User: A lone methionine sits among the many acidic side chains of this site on a bacterial acyl carrier protein. The binder is an antibody Fv.

Target: MSVETKIKDIIAEQLGINEDDIAPESSLSVDLGADSLDIIELVMALEEEFEMEIADEEAEQLDTVNDFIEFVSRRSC

Starting design: VH: EVKLLESGGGLVQPGGSLKLSCAASGFTIKSAWMNWVRQAPGKGLEWIGEIRRDNGVTNYTPSLKDKFIISRDNAKNTLYLQMIKVRSEDTALYYCVRVNRAEGRTLSWGQGTLVTVSA VL: QAVVTQESALTTSPGETVTLTCRSSTGAVKRRHYANWVQEKPDHLFTGLIGGTSNRAPGVPARFSGSLIGDKAALTITGAQTEDEAIYFCALWLSGVLVFGGGTKLTVL

Predicted structure:
């Protein structure tokens, strides 16, 4: 499973939405309806799955689905 | 006090349609994460789908996507399940379920409404 | 096509501790799957017990606790009571779908 597919899968799980509704340009908060609790839980889920630490100031820079994909992909290599 | 009351079940012929209702009290349905779940006789639980708080986006179990339409009427504080071209395997108790986000996604259940599909 | 697997039946006695488990065909159950436990009593009355792996719903007795044990979610009843005889379903959020297990019939003798 690609990093992109796995991240979309996790976003779908965290927000209770269909993966088909998730586009790379989608803002989690504005387009997908994530609130601050959703974002905190998403970051924790990504840290759990990819075995990484995501500092608060790093997480604050991430807004779109693609931002998360690029961030995780860069750190996984 | 959260309460969910399903209604609209009954006898329906194969190929027919039926619209189930769930009257909600103790909370505002527009701001709630609502679901439908069913249990066929002698079977386990099957999640049908959900309607998301505020924006009203729906999501369904893939195999059931064309069989059901979930909607709500925020003014009546009521959730709906439209059943389309029912078949005998759709005979089940249908439950309205609320996901309680503040409790880590615990589930609040209605009492269920029985749909029987029989020629 | 994720499958959630539970024990089909377990028997315990009043005062004993019993643990029910919940396994996913997709891999280890993690906190992000928000493991849920639901009690079914006659006649088809469902009560949500646990959500988010370990969060007890209001009014649920403290003898019910949820956890992750190895790759599985677990429901532990510490000091089982005769009224705990019921069917217990687990459910997991997997890929945007809520997937229920087959249920465990708990008998308290």

How do they meet?

Reply: A structural model supplies every structure and outcome here, so these are plausible predictions, unverified by experiment. H: and L: mark the heavy and light chains, each numbered sequentially, and unprefixed residues are the target's. Heavy-chain arginines pair with D35 and D38 and hydrogen-bond to backbone around Q14 and G33. Light-chain CDR-L1 lies along the helix bearing E41, that methionine (M44), E48 and E49.

User: Is the L:K30R+L:Y34N variant expected to keep, gain or lose binding?

Reply: It is likely to lose a great deal. In CDR-L1, L:K30 pairs with E49 and L:Y34 hydrogen-bonds to Q14 and E41. Arginine keeps the charge, while asparagine lacks the ring's reach, but the variant has no reliable placement to show which matters. The starting design remains the incumbent, the best so far.

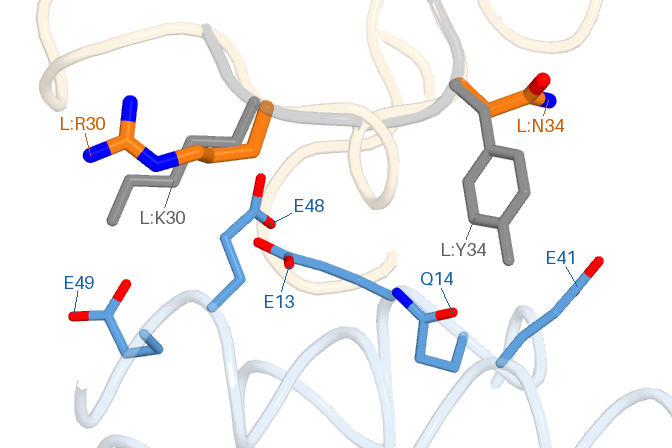
L:K30R+L:Y34N overlaid on the earlier pose near Q14, E41 and E49, with old side chains gray, new ones orange and target residues blue. Here and below, any dashes link polar atoms that lie close in one sampled model; some don't hold up in repeat predictions, and the text doesn't count them.

User: How does H:S31D+H:V57F affect the bound state?

Reply: It is predicted to be greatly stabilised, and this becomes the incumbent. In CDR-H2, H:F57 rests against I17, where valine made no lasting contact. H:D31 in CDR-H1, like the serine, has no steady partner. The binder shifts, and H:R52 gains backbone hydrogen bonds to E13 and Q14. Neither mutation can take the credit alone.

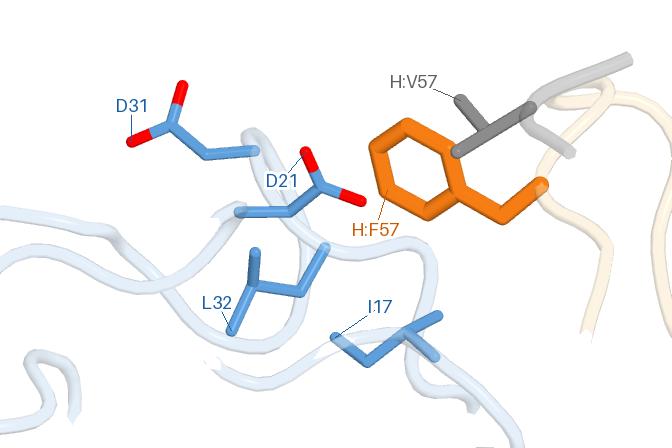
H:V57F beside the target's I17, D21, D31 and L32.

User: Is H:R105W+L:R32S worse at binding than the incumbent?

Reply: Yes, it is predicted to be far worse, with no dependable pose. H:R105 in CDR-H3 forms a salt bridge with E41, and L:R32 in CDR-L1 with E48 and E49. Losing both charges against an acidic helix is a plausible cause.

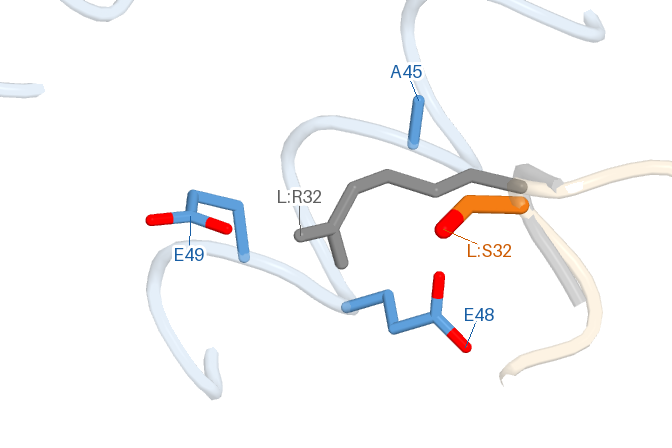
L:R32S overlaid on the earlier pose by A45, E48 and E49.

User: Sort H:R101F+L:K30Y: stronger binder, weaker binder or no change?

Reply: A much weaker binder, by prediction. H:R101 in CDR-H3 bridges D35 and D38 and leans on L37, while L:K30 lies against E48. Aromatic rings can pack but cannot form salt bridges, which may be why no clear binding position emerges.

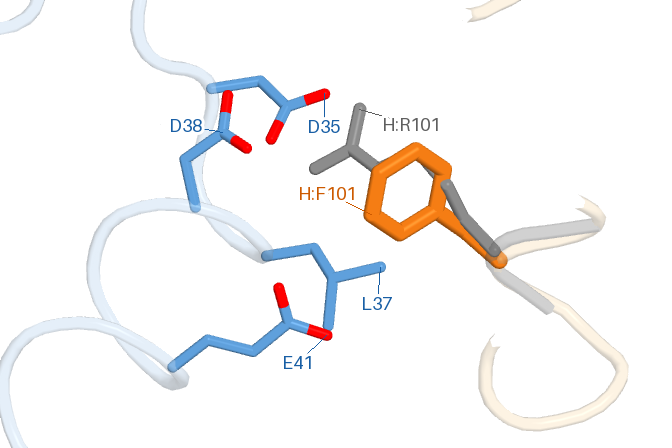
H:R101F overlaid on the earlier pose among D35, L37 and D38.

User: Should L:R32Y+L:G96K keep, gain or lose binding?

Reply: It is likely to gain, and becomes the incumbent. L:Y32 gives up the arginine's salt bridges but lies across A45, E48 and E49, hydrogen-bonding to E49 and keeping the backbone bond to E48. In CDR-L3, where glycine only grazed E13, L:K96 packs against it and adds a backbone hydrogen bond. L:R31 also settles against M44 and E48. The closer fit may outweigh the lost ion pairs, though the mutations' shares are unknown.

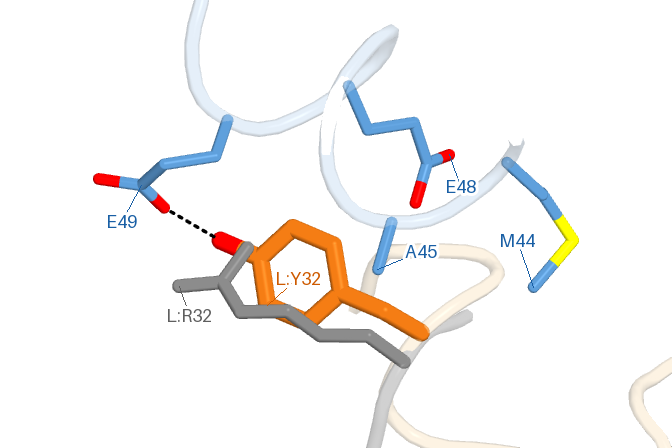
L:R32Y beside M44, A45, E48 and E49.

User: What does H:F57V+H:R101G do to the bound state?

Reply: It is predicted to be severely destabilised, leaving the pose uncertain. Valine shrinks the side chain that covers G16 and I17, and glycine removes the one bridging D35 and D38. This pair alone cannot apportion the loss.

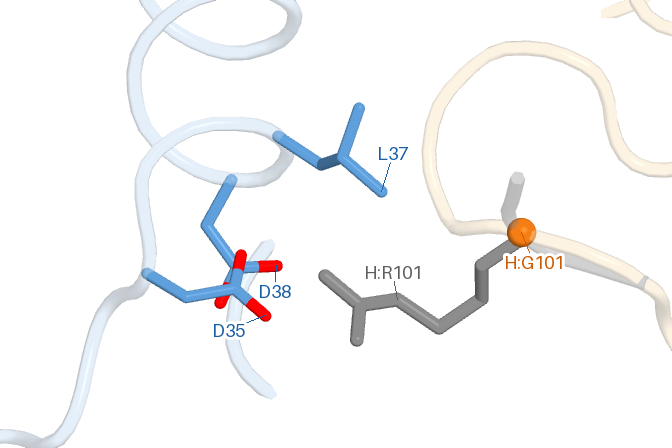
H:R101G overlaid on the earlier pose near D35, L37 and D38.

User: Does H:R105W+L:Y32F bind worse than the incumbent?

Reply: Yes, far worse in the prediction. Tryptophan trades the arginine's bonds with Q14 and E41 for packing on I40 and M44. L:F32, lacking the hydroxyl, loses the hydrogen bond to E49 and sits against E47, E48 and E51. The binder shifts, and H:R101 loses D35. Nonpolar contact apparently fails to replace these polar anchors.

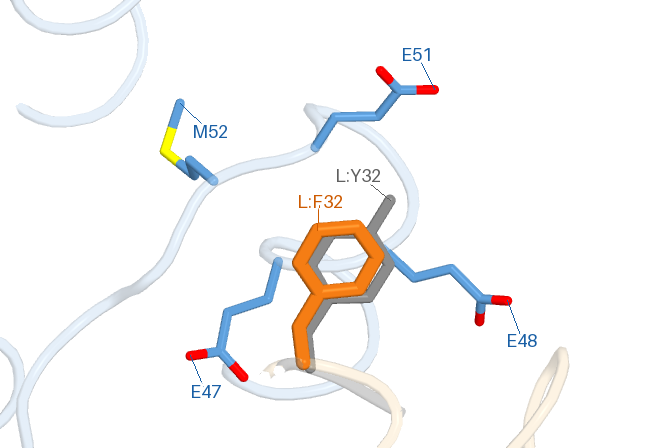
L:Y32F near E47, E48 and E51, with the old binder overlaid on the new pose.

User: Where does L:Y32F+L:S95T fall: stronger, weaker or unchanged?

Reply: Much weaker, as modelled, with no trustworthy placement. The hydroxyl that bonds to E49 is again missing, and threonine adds a methyl group where L:S95 in CDR-L3 only brushes E13. The hydroxyl is a suspect, but each L:Y32F variant carries a second mutation.

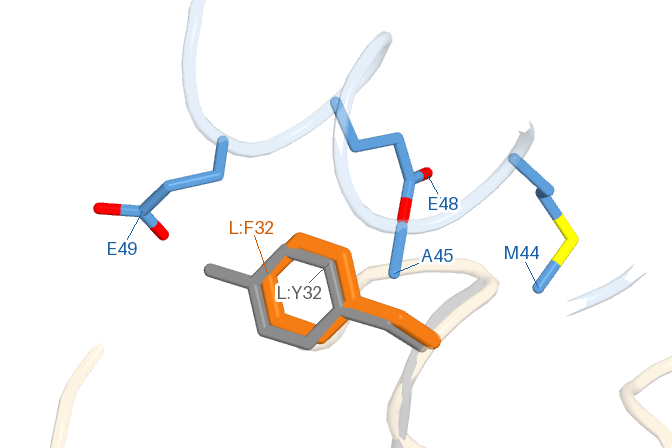
L:Y32F overlaid on the earlier pose by A45, E48 and E49.

User: Would H:L107P+L:K96G keep, gain or lose binding?

Reply: It is likely to lose heavily. L:G96 merely skims D9, A12 and E13, without the lysine's packing and backbone bond to E13. Neither H:L107 nor H:P107 holds the target, though proline could reshape CDR-H3. The pose moves, separating H:R53 from G33 and H:R105 from Q14. Either mutation could be responsible.

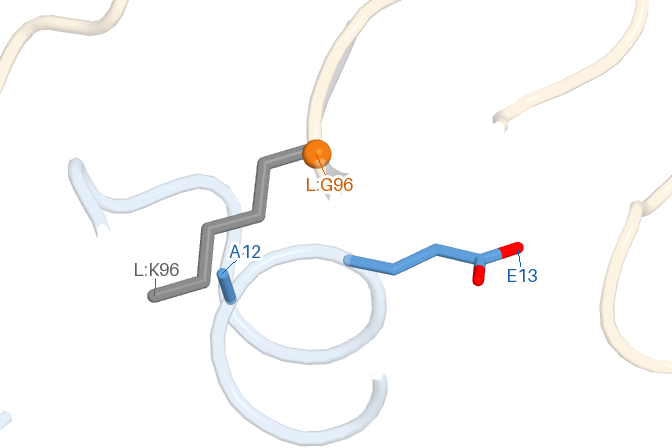
L:K96G by A12 and E13, with the old binder overlaid on the new pose.

User: How would you characterise the bound state with H:R52H+L:R31Y?

Reply: Strongly destabilised, according to the model, which cannot place the binder with confidence. H:R52 in CDR-H2 hydrogen-bonds to the backbone of E13, and L:R31 lies along M44 and E48. Histidine may be too short for that bond, and both replacements give up positive charge.

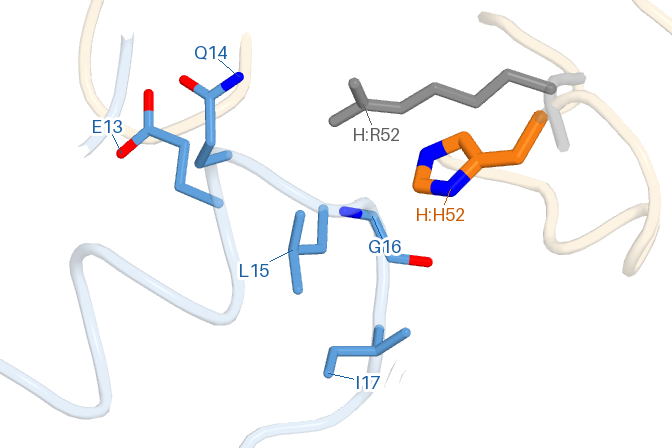
H:R52H overlaid on the earlier pose beside the stretch from E13 to I17.

User: Is H:F57V alone worse at binding than the incumbent?

Reply: No, it is predicted to be better, and is carried forward. Valine only grazes G16, giving up the ring's packing on G16 and I17. However, H:R52 now meets L15, H:N59 hydrogen-bonds to the backbone of G16, and L:K96 reaches G16 too. The smaller side chain may let these residues close in. So the ring is dispensable in this background, and the loss with H:F57V+H:R101G points to the missing arginine.

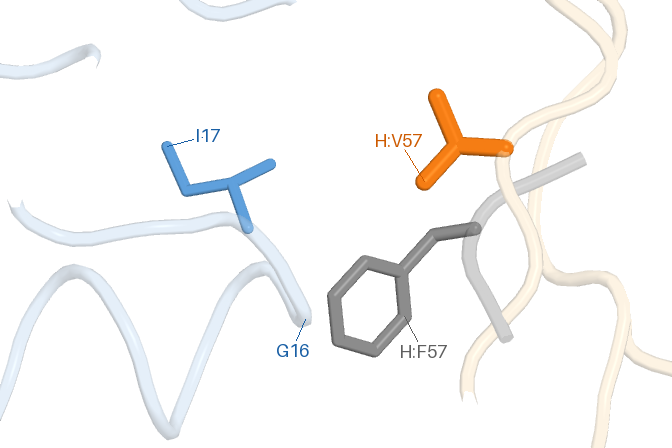
H:F57V next to G16 and I17.

User: Which bin takes H:R101K+H:R105Y: stronger, weaker or no change?

Reply: The prediction is much weaker, with no settled pose. Lysine stays positive but lacks the broad guanidinium group that suits bridging D35 and D38. Tyrosine cannot replace the salt bridge to E41. Keeping one charge seems insufficient, though lysine is not tested alone.

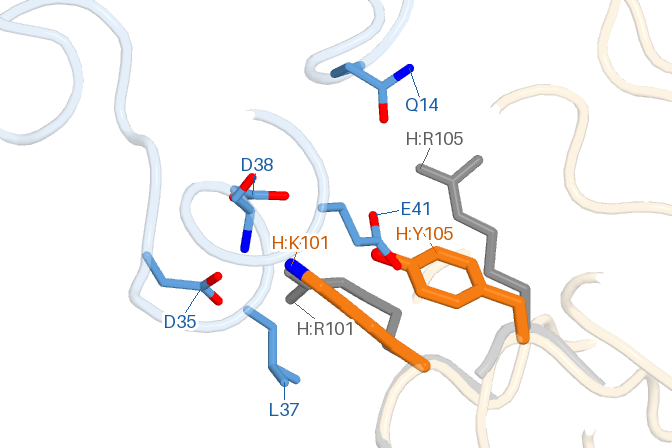
H:R101K+H:R105Y overlaid on the earlier pose near D35, D38 and E41.

User: Do you expect H:R101I+L:Y34F to keep, gain or lose binding?

Reply: A large loss is likely. Isoleucine makes no steady contact where arginine held D35, L37 and D38. L:F34 still packs against E41 and M44 but loses the hydrogen bond to Q14. As the binder shifts, H:R52 leaves Q14, L15 and G16 to pair with D35 and D38, apparently covering one patch at another's expense.

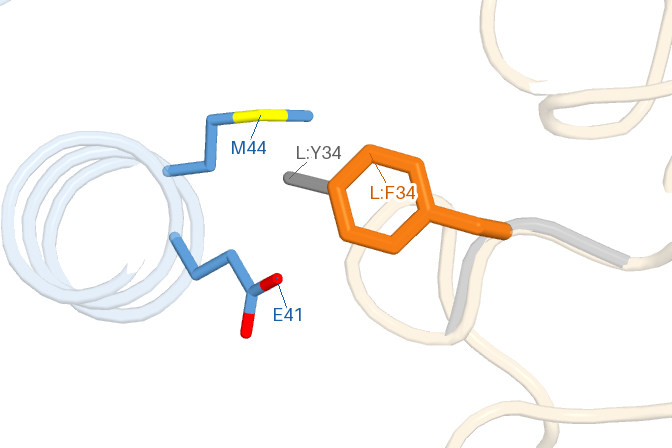
L:Y34F by E41 and M44, with the old binder overlaid on the new pose.

User: What is the impact of H:R52I+H:R105W on the bound state?

Reply: It is computed to be sharply destabilised, and no reliable arrangement is found. Isoleucine's side chain cannot donate H:R52's hydrogen bond to the Q14 backbone, and tryptophan cannot supply the charge that E41 pairs with. Both losses probably matter, but they are not separated.

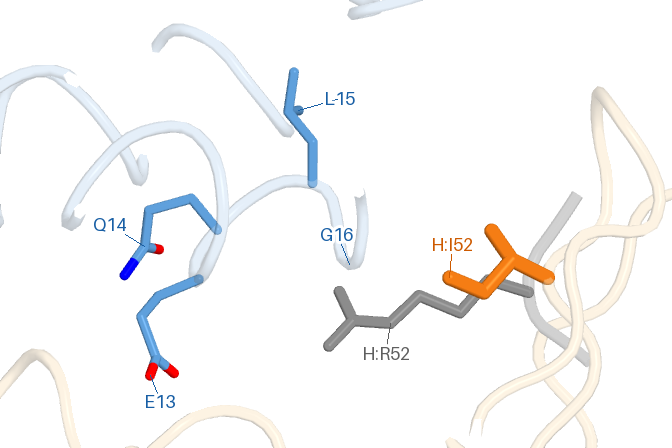
H:R52I overlaid on the earlier pose near Q14, L15 and G16.

User: Is L:R31S+L:Y32R a worse binder than the incumbent?

Reply: Yes, it is predicted to be far worse. Serine hydrogen-bonds to E48 but loses the packing on M44 and E48. L:R32 restores a salt bridge to E49 yet packs only against A45. H:N59 also loses its bond to G16. This suggests that covering the helix matters more here than one ion pair.

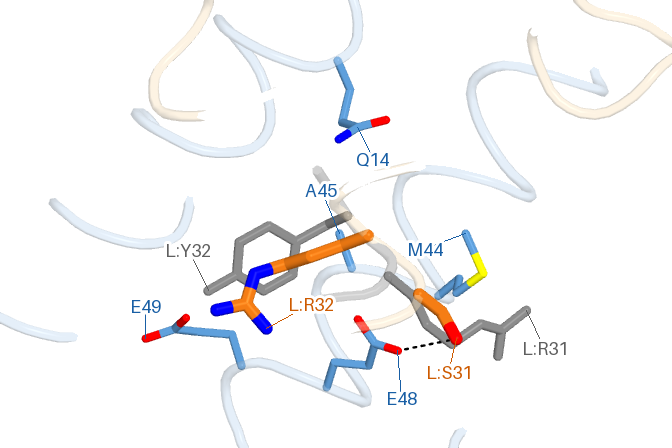
L:R31S+L:Y32R beside M44, A45, E48 and E49.

User: Stronger, weaker or no change for L:Y34K+L:L94H?

Reply: Much weaker in the model, with the pose unresolved. L:Y34 hydrogen-bonds to Q14 and nestles against Q14, E41 and M44. Lysine offers charge but probably cannot fill that space as a ring does. L:L94 in CDR-L3 scarcely meets E13, so the contacts say little about the histidine.

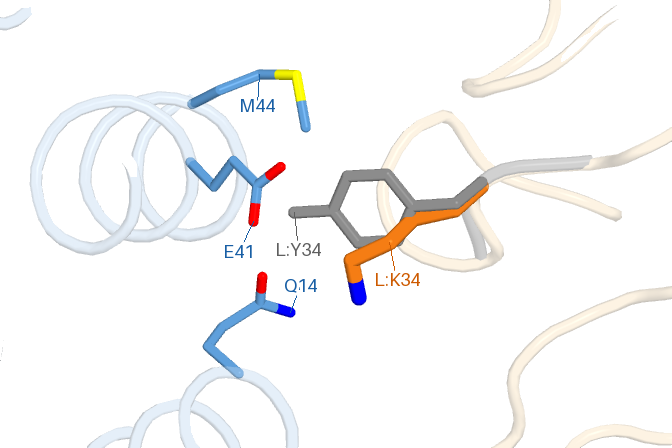
L:Y34K overlaid on the earlier pose among Q14, E41 and M44.

User: Which design comes out best, and what does this target want?

Reply: The best carries H:S31D+L:R32Y+L:G96K, with H:V57 restored. It has a confidently modelled interface and is predicted to bind far better than the start.

Final design: VH: EVKLLESGGGLVQPGGSLKLSCAASGFTIKDAWMNWVRQAPGKGLEWIGEIRRDNGVTNYTPSLKDKFIISRDNAKNTLYLQMIKVRSEDTALYYCVRVNRAEGRTLSWGQGTLVTVSA VL: QAVVTQESALTTSPGETVTLTCRSSTGAVKRYHYANWVQEKPDHLFTGLIGGTSNRAPGVPARFSGSLIGDKAALTITGAQTEDEAIYFCALWLSKVLVFGGGTKLTVL

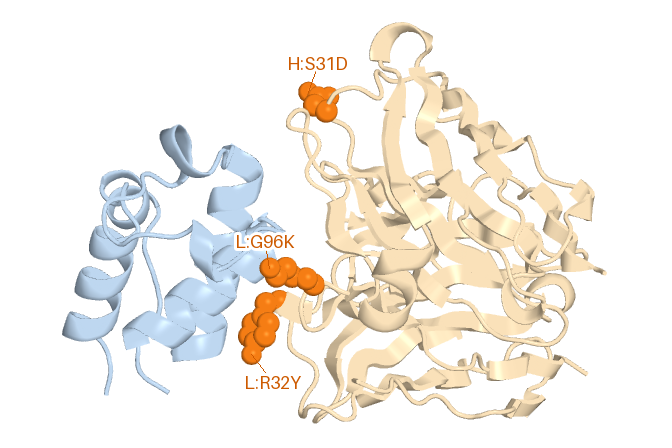
The final complex, target pale blue and binder pale orange, with side chains that differ from the start as orange spheres.

The predictions favour arginines facing the acidic patches: H:R101 at D35 and D38, H:R53 at D38, and H:R105 at E41. The stretch from E13 to I17 suits hydrogen-bonding partners, namely H:R52, H:N59, L:S95 and L:K96, with the smaller valine preferred at H:57.

Along the helix from E41 to E49, they favour long side chains at L:K30 and L:R31, and tyrosines that both pack and hydrogen-bond: L:Y32 with E49 and L:Y34 with nearby Q14. Since most mutations come in pairs, these individual preferences are largely inferred.

They argue against replacing the heavy-chain arginines with nonpolar or aromatic residues, stripping the tyrosine hydroxyls, or assuming that positive charge can stand in for a well-fitting ring.